# Swapping residues in a minibinder against a Variovorax DUF3658 protein

The target was a DUF3658 domain-containing protein from Variovorax.

Target sequence: MTSRFSVDFNELLERDLIMLSQTDFRKDINGSPVLLVEGLPIEVQEDNLYDDGTHEVLFARGVVEANSTGTWSHVKWCCRFDSEGFYDIAGSSVNEEICNTELSPAEGARVAKLSQAELALIDTALLSQVSDDWRKVARVVGMAMLSTRDLPSGVPDAFFAKRVRLLVESGQLESQGDLRRMRFSEIRRTSA

Starting binder sequence: KLKLEVEFDTPTVLYEDENIARAIILLAVSAGRQEVRNVLEELAKEKGIDVEGQKFRLKVIRE

Folding the sequences together gives this model.
């Protein structure tokens, strides 16, 4: 059974090293005291709930390591992450690249070859994923990408996001939030 | 760069296509684990891969 500790991921000493304890004992997430020793396998996590209702659980596996960094000398023990690093296991607001809606030049060249029939299939797939209720753009784009996965060109998510913006501009969809950020924007069918 | 890692016994062939993997990541951060599980099971059926009784655990990692 691996002990798990609640930590603050703003307390990184290095990219893969987080502050753990000023003393040899720390209570785990169940309130049980744990003796910290060099090399002890542990897990660390931080639960976050953001103002938009997004729930984030940052998580890492690692080992207890003495603080030898020469900084923050009051911290005796740290957790050194394994090669997987830390990540959000419930969904993440720290994943800005997922929310990026800008095409690279290479992606732009690739999508420029799409026919009008293929564009219509993409738009139809996007429209099929919306309703009268607000839905996150990232969900609509992800489902539309899966439903069009047989398209030979391999269309990137940034292009689906561009098509969403065009459908909003044309009045077929309503939006709220910043459409450049797919996780933090929502769309629905325009009311009559 | 973000990377989806799915833990189950079946091969990674279900999401080796970059755009499919990217779509699954979008669902994981916007729709939740049950929707991702449903999609992975549907993809497995398409490829004739039996995933009955498999555990699905999703990780989104930063590269």
């Amino acid at each position: 059974m691996t002990s798990r500790f609640s930590v603050d991921f703003n307390e990184l000493l290095e990219r893969d090293l987080i502050m753990l304890s000023q003393t040899d004992f720390r209570k785990d997430i169940n309130g049980s005291p744990v003796l910290l020793v060099e090399g002890l396998p542990i897990e660390v996590q931080e639960d976050n709930l953001y103002d938009d209702g997004t729930h984030e659980v940052l998580f890492a596996r690692g080992v207890v390591e003495a603080n030898s960094t020469g900084t923050w000398s009051h911290v005796k023990w740290c957790c050194r992450f394994d090669s997987e690093g830390f990540y959000d296991i419930a969904g993440s607001s720290v994943n800005e690249e997922i929310c990026n809606t800008e095409l690279s030049p290479a992606e732009g060249a690739r999508v420029a070859k799409l026919s009008q029939a293929e564009l219509a299939l993409i738009d139809t797939a996007l429209l099929s994923q919306v309703s009268d209720d607000w839905r996150k753009v990232a969900r609509v784009v992800g489902m539309a990408m899966l439903s069009t996965r047989d398209l030979p060109s391999g269309v990137p998510d940034a292009f689906f996001a561009k098509r969403v913006r065009l459908l909003v501009e044309s009045g077929q969809l309503e939006s709220q939030g910043d459409l450049r950020r797919m996780r933090f924007s929502e769309i629905r069918r325009t009311s009559a | 760069k973000l990377k989806l890692e799915v833990e189950f016994d079946t091969p990674t062939v279900l999401y080796e296509d970059e755009n499919i993997a990217r779509a699954i990541i979008l669902l994981a951060v916007s729709a939740g684990r049950q929707e991702v599980r449903n999609v992975l099971e549907e993809l497995a059926k398409e490829k004739g891969i039996d995933v009955e009784g498999q555990k699905f655990r999703l990780k989104v990692i930063r590269e």

Every structure and binding outcome described here was computed, not measured.

## A23->V and L26->V

The first mutant changed two residues in the binder's first helix. A23 sat against target G142, M145 and L146, and L26 against target A138, V141, G142 and D157.

Modeling suggested that the binder lost affinity with these swaps, so the starting design remained the parent sequence. No reliable bound pose emerged. Valine branches close to the backbone and suits helices poorly, and it may have crowded position 23 while underfilling position 26. Neither swap can be blamed individually.

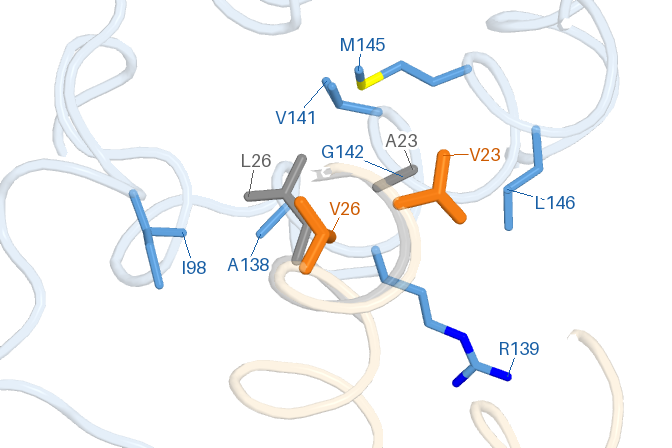
A23->V and L26->V laid onto the parent pose near target A138, G142, M145 and L146, with old side chains gray, new ones orange and target residues blue. In every panel, a dashed line is a polar contact in that particular model; the text follows the consensus of the predictions, so the two can differ.

## L43->M

L43, in the binder's second helix, rested against target R149. Applied to the parent sequence, L43->M was predicted to favor binding, and it was carried forward.

M43 had no consistent target contact, but the pose shifted. Binder I20 and L27 reached target L146 and binder R57 reached target N10, while binder N19 lost its hydrogen bond to the backbone of target G154. The benefit was probably indirect, with the flexible methionine letting the helices settle differently.

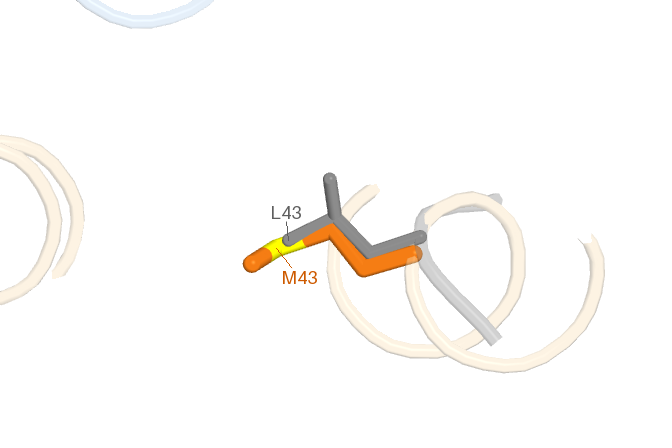
L43->M with the earlier binder laid onto the mutant's pose, and no target residue near enough to draw.

## E46->P and K55->V

Binder E46, in the second helix, formed a salt bridge with target R149, and binder K55 lay in a loop against target W72. For binding, the pair of swaps was predicted to be severely detrimental, and it was dropped.

The mutant could not be placed with confidence. Proline lacks the backbone NH that a helix needs for hydrogen bonding, so a damaged helix was plausible, although losing the lysine may also have mattered.

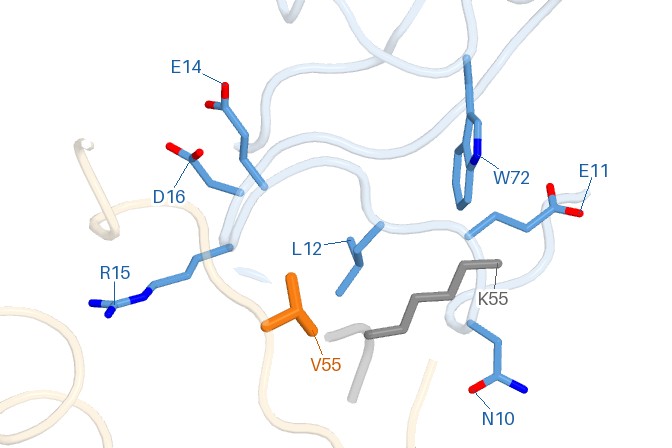
K55->V laid onto the parent pose near target N10, E11, L12 and W72.

## K55->R

This swap changed only the binder lysine that leaned on target W72, keeping its positive charge. What it produced was weaker predicted binding.

There was no trustworthy pose to explain why. Charge alone apparently was not enough here, and arginine's broad, flat tip may have fitted less well than lysine's small one.

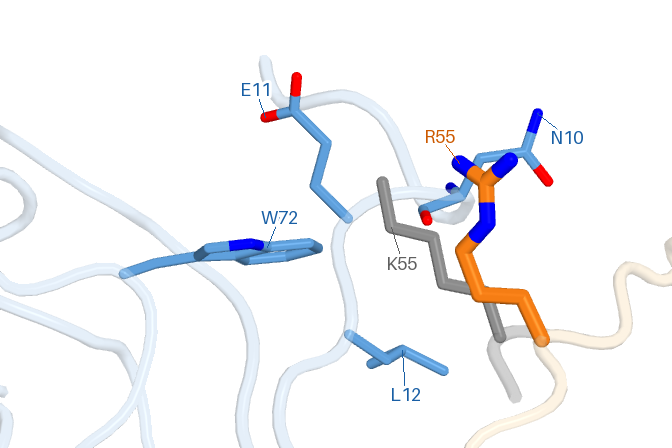
K55->R laid onto the parent pose beside target N10, E11, L12 and W72.

## Q34->W

Q34, in the binder's second helix, touched target R15. Modeling suggested that the binder lost affinity upon Q34->W.

The tryptophan spread across target L12, L13, E14 and R15. Binder R33 and M43 picked up target F9 and R149, respectively, and binder E35 formed a salt bridge with target R15. However, binder L26 let go of target A138. The added contacts may have come at the expense of the first helix's fit.

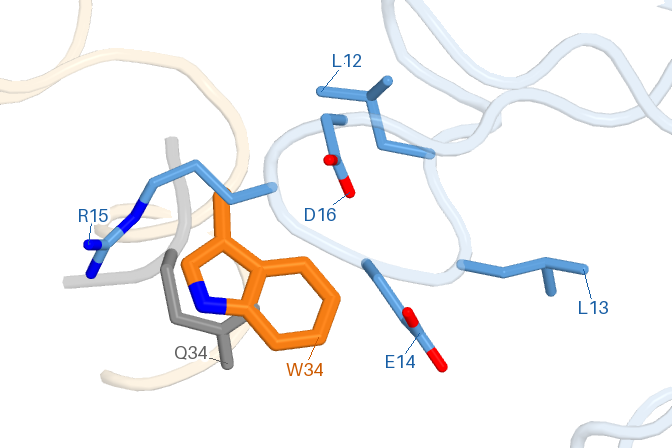
Q34->W with target L12, L13, E14, R15 and D16.

## K59->Y

K59, on the binder's third strand, only grazed target N48. In the parent sequence, K59->Y was predicted to disfavor binding.

The tyrosine found no lasting partner on the target, and the pose moved. The contacts offered no clear explanation for the loss.

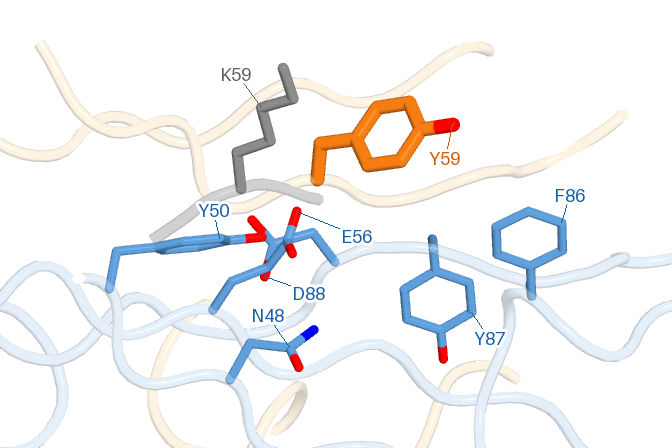
K59->Y near target N48, Y50, F86 and Y87.

## R22->E

R22, in the binder's first helix, made a salt bridge with target D157. Reversing its charge was detrimental to modeled binding.

E22 put a negative charge close to that aspartate. The pose shifted, with binder L2 and I25 leaving target I98 and binder L26 leaving target A138, although binder M43 gained target R149. Trading attraction for repulsion likely loosened the neighboring hydrophobic packing too.

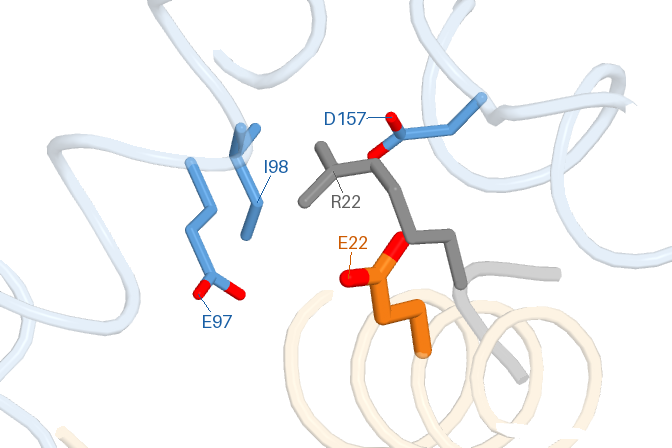
R22->E with target E97, I98 and D157.

## D17->P

Binder D17 sat in the loop before the first helix and had no persistent contact with the target. What D17->P produced was much weaker predicted binding.

No dependable pose was found, and no lost contact at this position could account for the result. Proline may have forced an unsuitable backbone shape, or the aspartate may have stabilized the start of the helix, as aspartates often do.

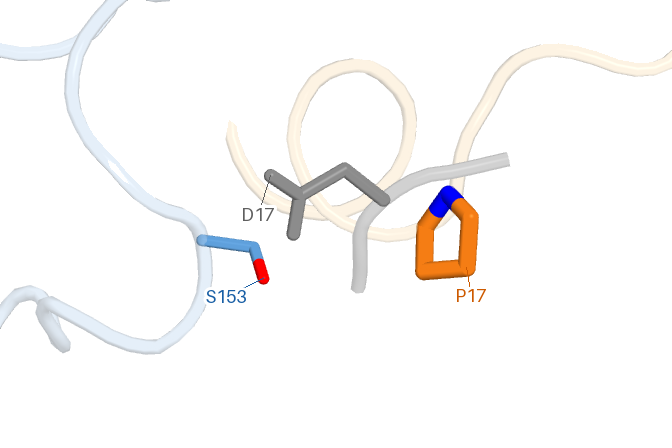
D17->P laid onto the parent pose near target S153.

## S30->W

Binder S30, just past the first helix, nestled against target A138 and R139 and hydrogen-bonded to the latter's backbone. Modeling suggested that, upon S30->W, the binder lost a great deal of affinity.

The mutant's placement was uncertain. Most likely the large indole ring could not fit where serine had tucked against the target backbone, and the serine hydroxyl was gone as well.

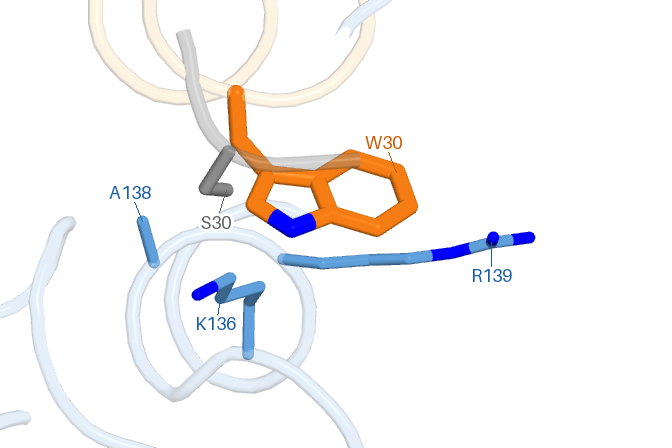
S30->W with target K136, A138 and R139.

## E46->D

This swap shortened binder E46, the salt-bridge partner of target R149, by one methylene group. Applied to the parent sequence, it disfavored binding in the prediction and was set aside.

D46 still formed the bridge, while the pose shifted and binder M43 came against target R149. With the charge pair intact, the contacts did not explain the decline.

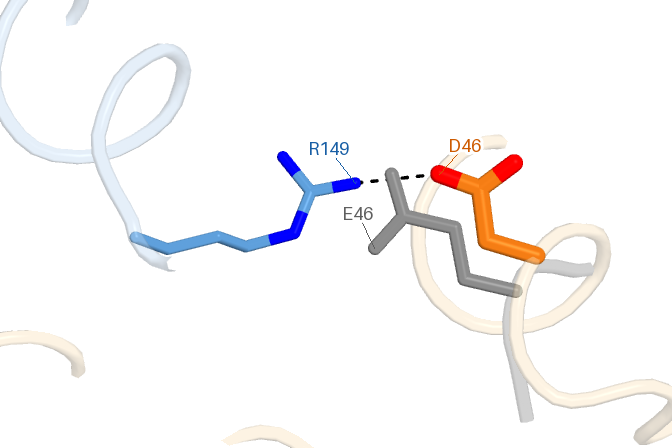
E46->D beside target R149, with the earlier binder laid onto the mutant's pose.

## R57->A

R57, on the binder's third strand, formed a salt bridge with target D8 and lay against target N10. For binding, trimming it to alanine was predicted to be detrimental.

A57 kept neither contact. Binder I25 and V29 also lost their packing against target I98 and R183, respectively, while binder M43 gained target R149. The arginine may have helped hold this parent in position.

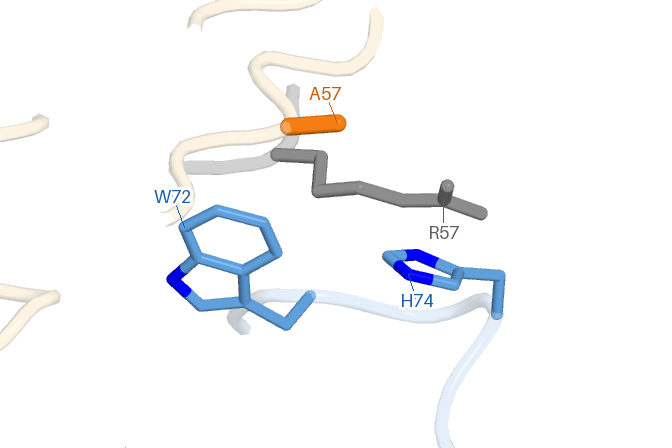
R57->A near target W72 and H74, with the earlier binder laid onto the mutant's pose.

## L26->V and V29->Y

Both swaps fell in the binder's first helix. L26 was surrounded by target I98, A138, V141, G142 and M182, while V29 touched target R183 and hydrogen-bonded to it through the binder backbone. What the pair produced was far weaker computed binding.

No convincing pose remained. Valine may have left a gap while tyrosine added too much bulk nearby. Both mutants containing L26->V fared poorly, but that swap was never tested alone.

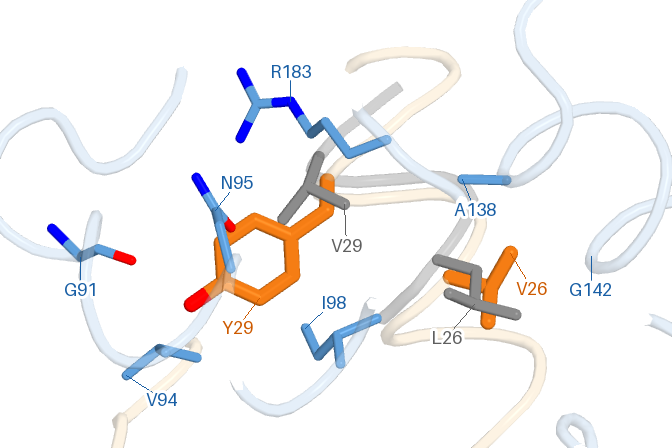
L26->V and V29->Y laid onto the parent pose near target I98, A138, G142 and R183.

## L2->M and E46->D

L2, on the binder's first strand, contacted target V94, E97 and I98, and binder E46 paired with target R149. Modeling suggested that the binder gained a great deal of affinity with these swaps, and both joined L43->M in the parent sequence.

M2 only brushed target I98, and D46 kept the salt bridge. In the shifted pose, binder M43 met target L146 and binder L58 met target I89. Binder I20 and V39 left target L146, and binder R57 left target N10.

Because E46->D alone had hurt the same parent, L2->M made the difference, though it may have needed the aspartate alongside it. Given how little M2 touched, the gain probably came from reseating the binder.

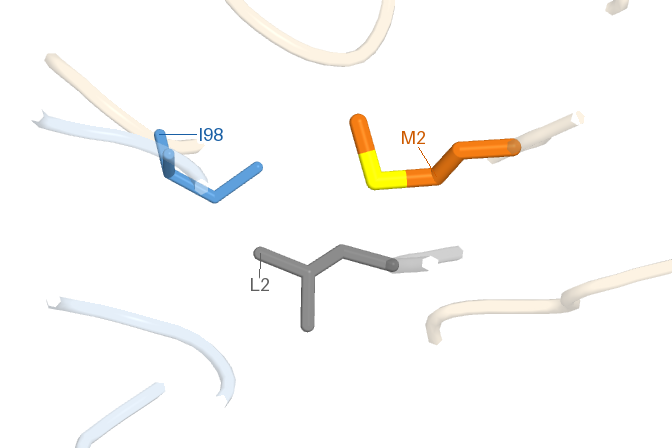
L2->M near target I98, with the earlier binder laid onto the mutant's pose.

## G32->P

G32, in the loop between the binder's helices, had no regular partner on the target. Applied to the parent sequence, G32->P was predicted to favor binding, and it was kept.

P32 settled against target R139, and the pose adjusted so that binder I20 regained target L146. Proline may have helped both by adding a small nonpolar surface and by stiffening a turn whose shape could accept it.

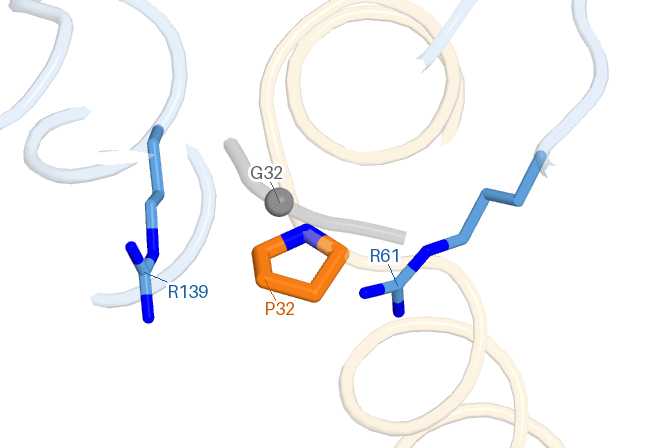
G32->P with target R61 and R139.

## A23->S and R37->Y

A23, in the binder's first helix, faced target M145 and L146, whereas R37, in its second, made no sustained target contact. Together, the swaps were detrimental to predicted binding.

S23 kept both neighbors and added target G142, while Y37 found no stable partner. As the pose moved, binder N19 hydrogen-bonded to the backbone of target G154 and binder I20 lost target L146. A hydroxyl on a greasy patch was a plausible cost, but R37->Y could also have contributed.

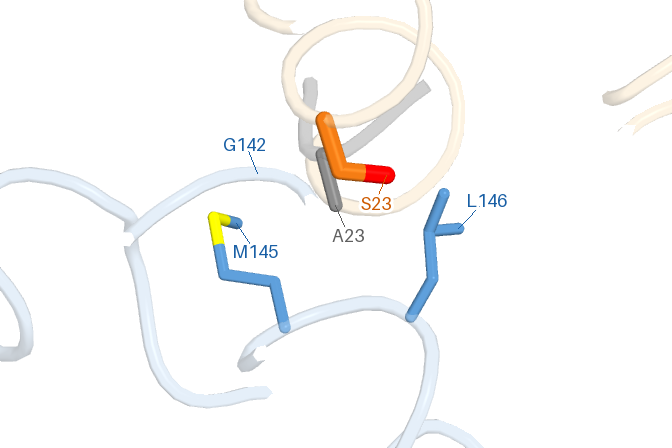
A23->S with target G142, M145 and L146.

## I20->V and R22->F

In the binder's first helix, I20 touched target L146, while R22 formed a salt bridge with target D157 and a hydrogen bond to the backbone of target E97. These swaps produced weaker modeled binding.

V20 lay against target R149 instead, and F22 had no consistent contact. The pose shifted, separating binder I25 from target I98 and binder L26 from target D157. Losing arginine's polar interactions was a likely cause, in line with R22->E, though the valine's share was unknown.

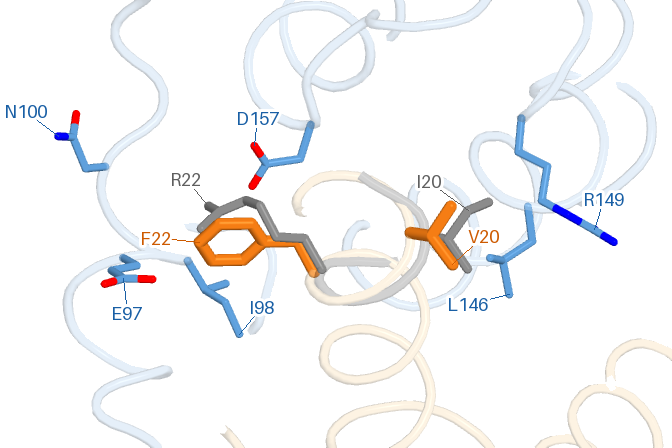
I20->V and R22->F with target E97, I98, L146, R149 and D157.

## A31->Q

A31, in the loop between the binder's helices, rested on target R139. Modeling suggested that the binder lost affinity upon A31->Q.

Q31 still touched that arginine, and the backbone of binder V29 gained a hydrogen bond to target R183. However, binder E35 lost its salt bridge to target R139, and binder I24 and L27 came off target L146. The longer side chain probably nudged the binder into a poorer pose.

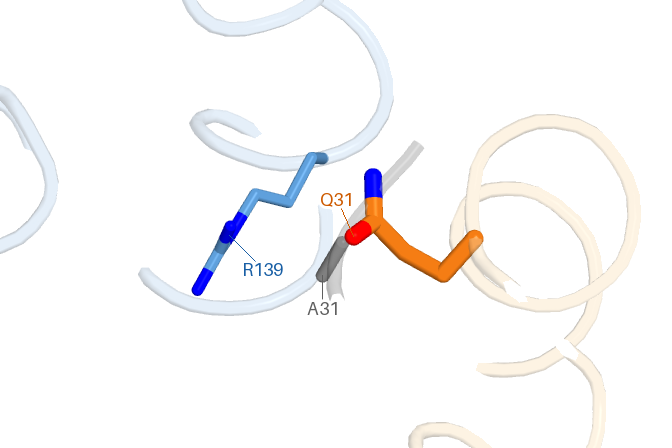
A31->Q beside target R139.

## D46->L and L58->I

Binder D46 paired with target R149, and binder L58, on the third strand, lightly touched target I89. Applied to the parent sequence, the swaps were roughly neutral for predicted binding and were not kept.

L46 just skimmed target R149, I58 had no lasting contact, and binder I20, I24 and L27 left target L146 as the pose changed. The contacts did not explain why this cost so little, but the result suggested that the salt bridge was dispensable in this mutant.

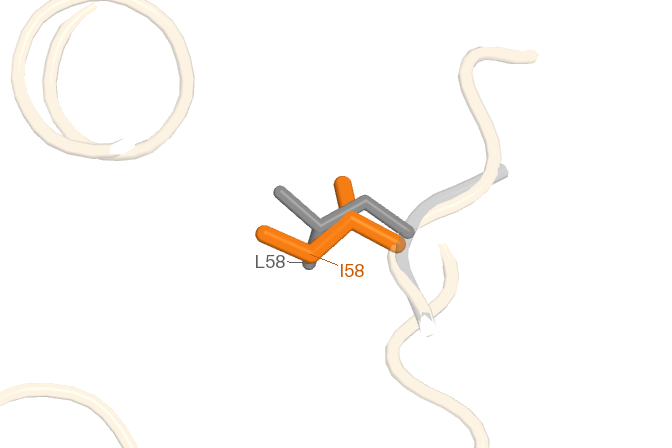
L58->I with the earlier binder laid onto the mutant's pose, and no target residue within drawing range.

## What the predictions favored for this target

The best design carried L2->M, G32->P, L43->M and E46->D. It had a confidently modeled interface and was predicted to bind far better than the start.

Final binder sequence: KMKLEVEFDTPTVLYEDENIARAIILLAVSAPRQEVRNVLEEMAKDKGIDVEGQKFRLKVIRE

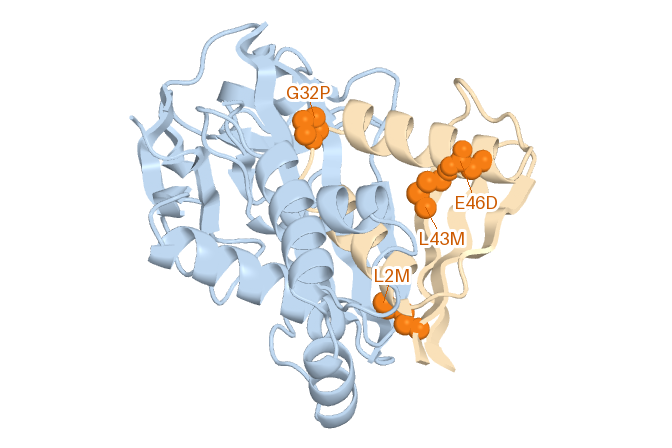
The whole final complex, with the target pale blue, the binder pale orange and the side chains that differ from the start as orange spheres.

The predictions favored a nonpolar face on the binder's first helix. Binder I20, A23, I24 and L27 covered the area around target L146, binder I25 and V29 met target I98 and R183, and binder L26 reached among target I98, A138, V141, G142 and M182. Alongside this face, arginine was preferred at binder position 22, opposite target D157.

Around target R139, the models favored compact binder residues, S30, A31 and P32, backed by a salt bridge from binder E35. Binder V39 and M43 added nonpolar packing on target M143 and L146, while binder V60 and R62 engaged target V94 and E97. Methionines at binder positions 2 and 43 seemed to help through the overall pose, and the value of binder D46 depended on the accompanying sequence.

The predictions argued against a negative charge at binder position 22, larger side chains at 30, 31 and 34, and the swaps tried at 55, 57 and 59. Paired swaps also cast doubt on changing binder A23 or shortening binder L26. Proline was favored at binder position 32 but strongly disfavored at 17 and, as part of a pair, in the helix at 46. Extra contacts alone did not ensure tighter predicted binding.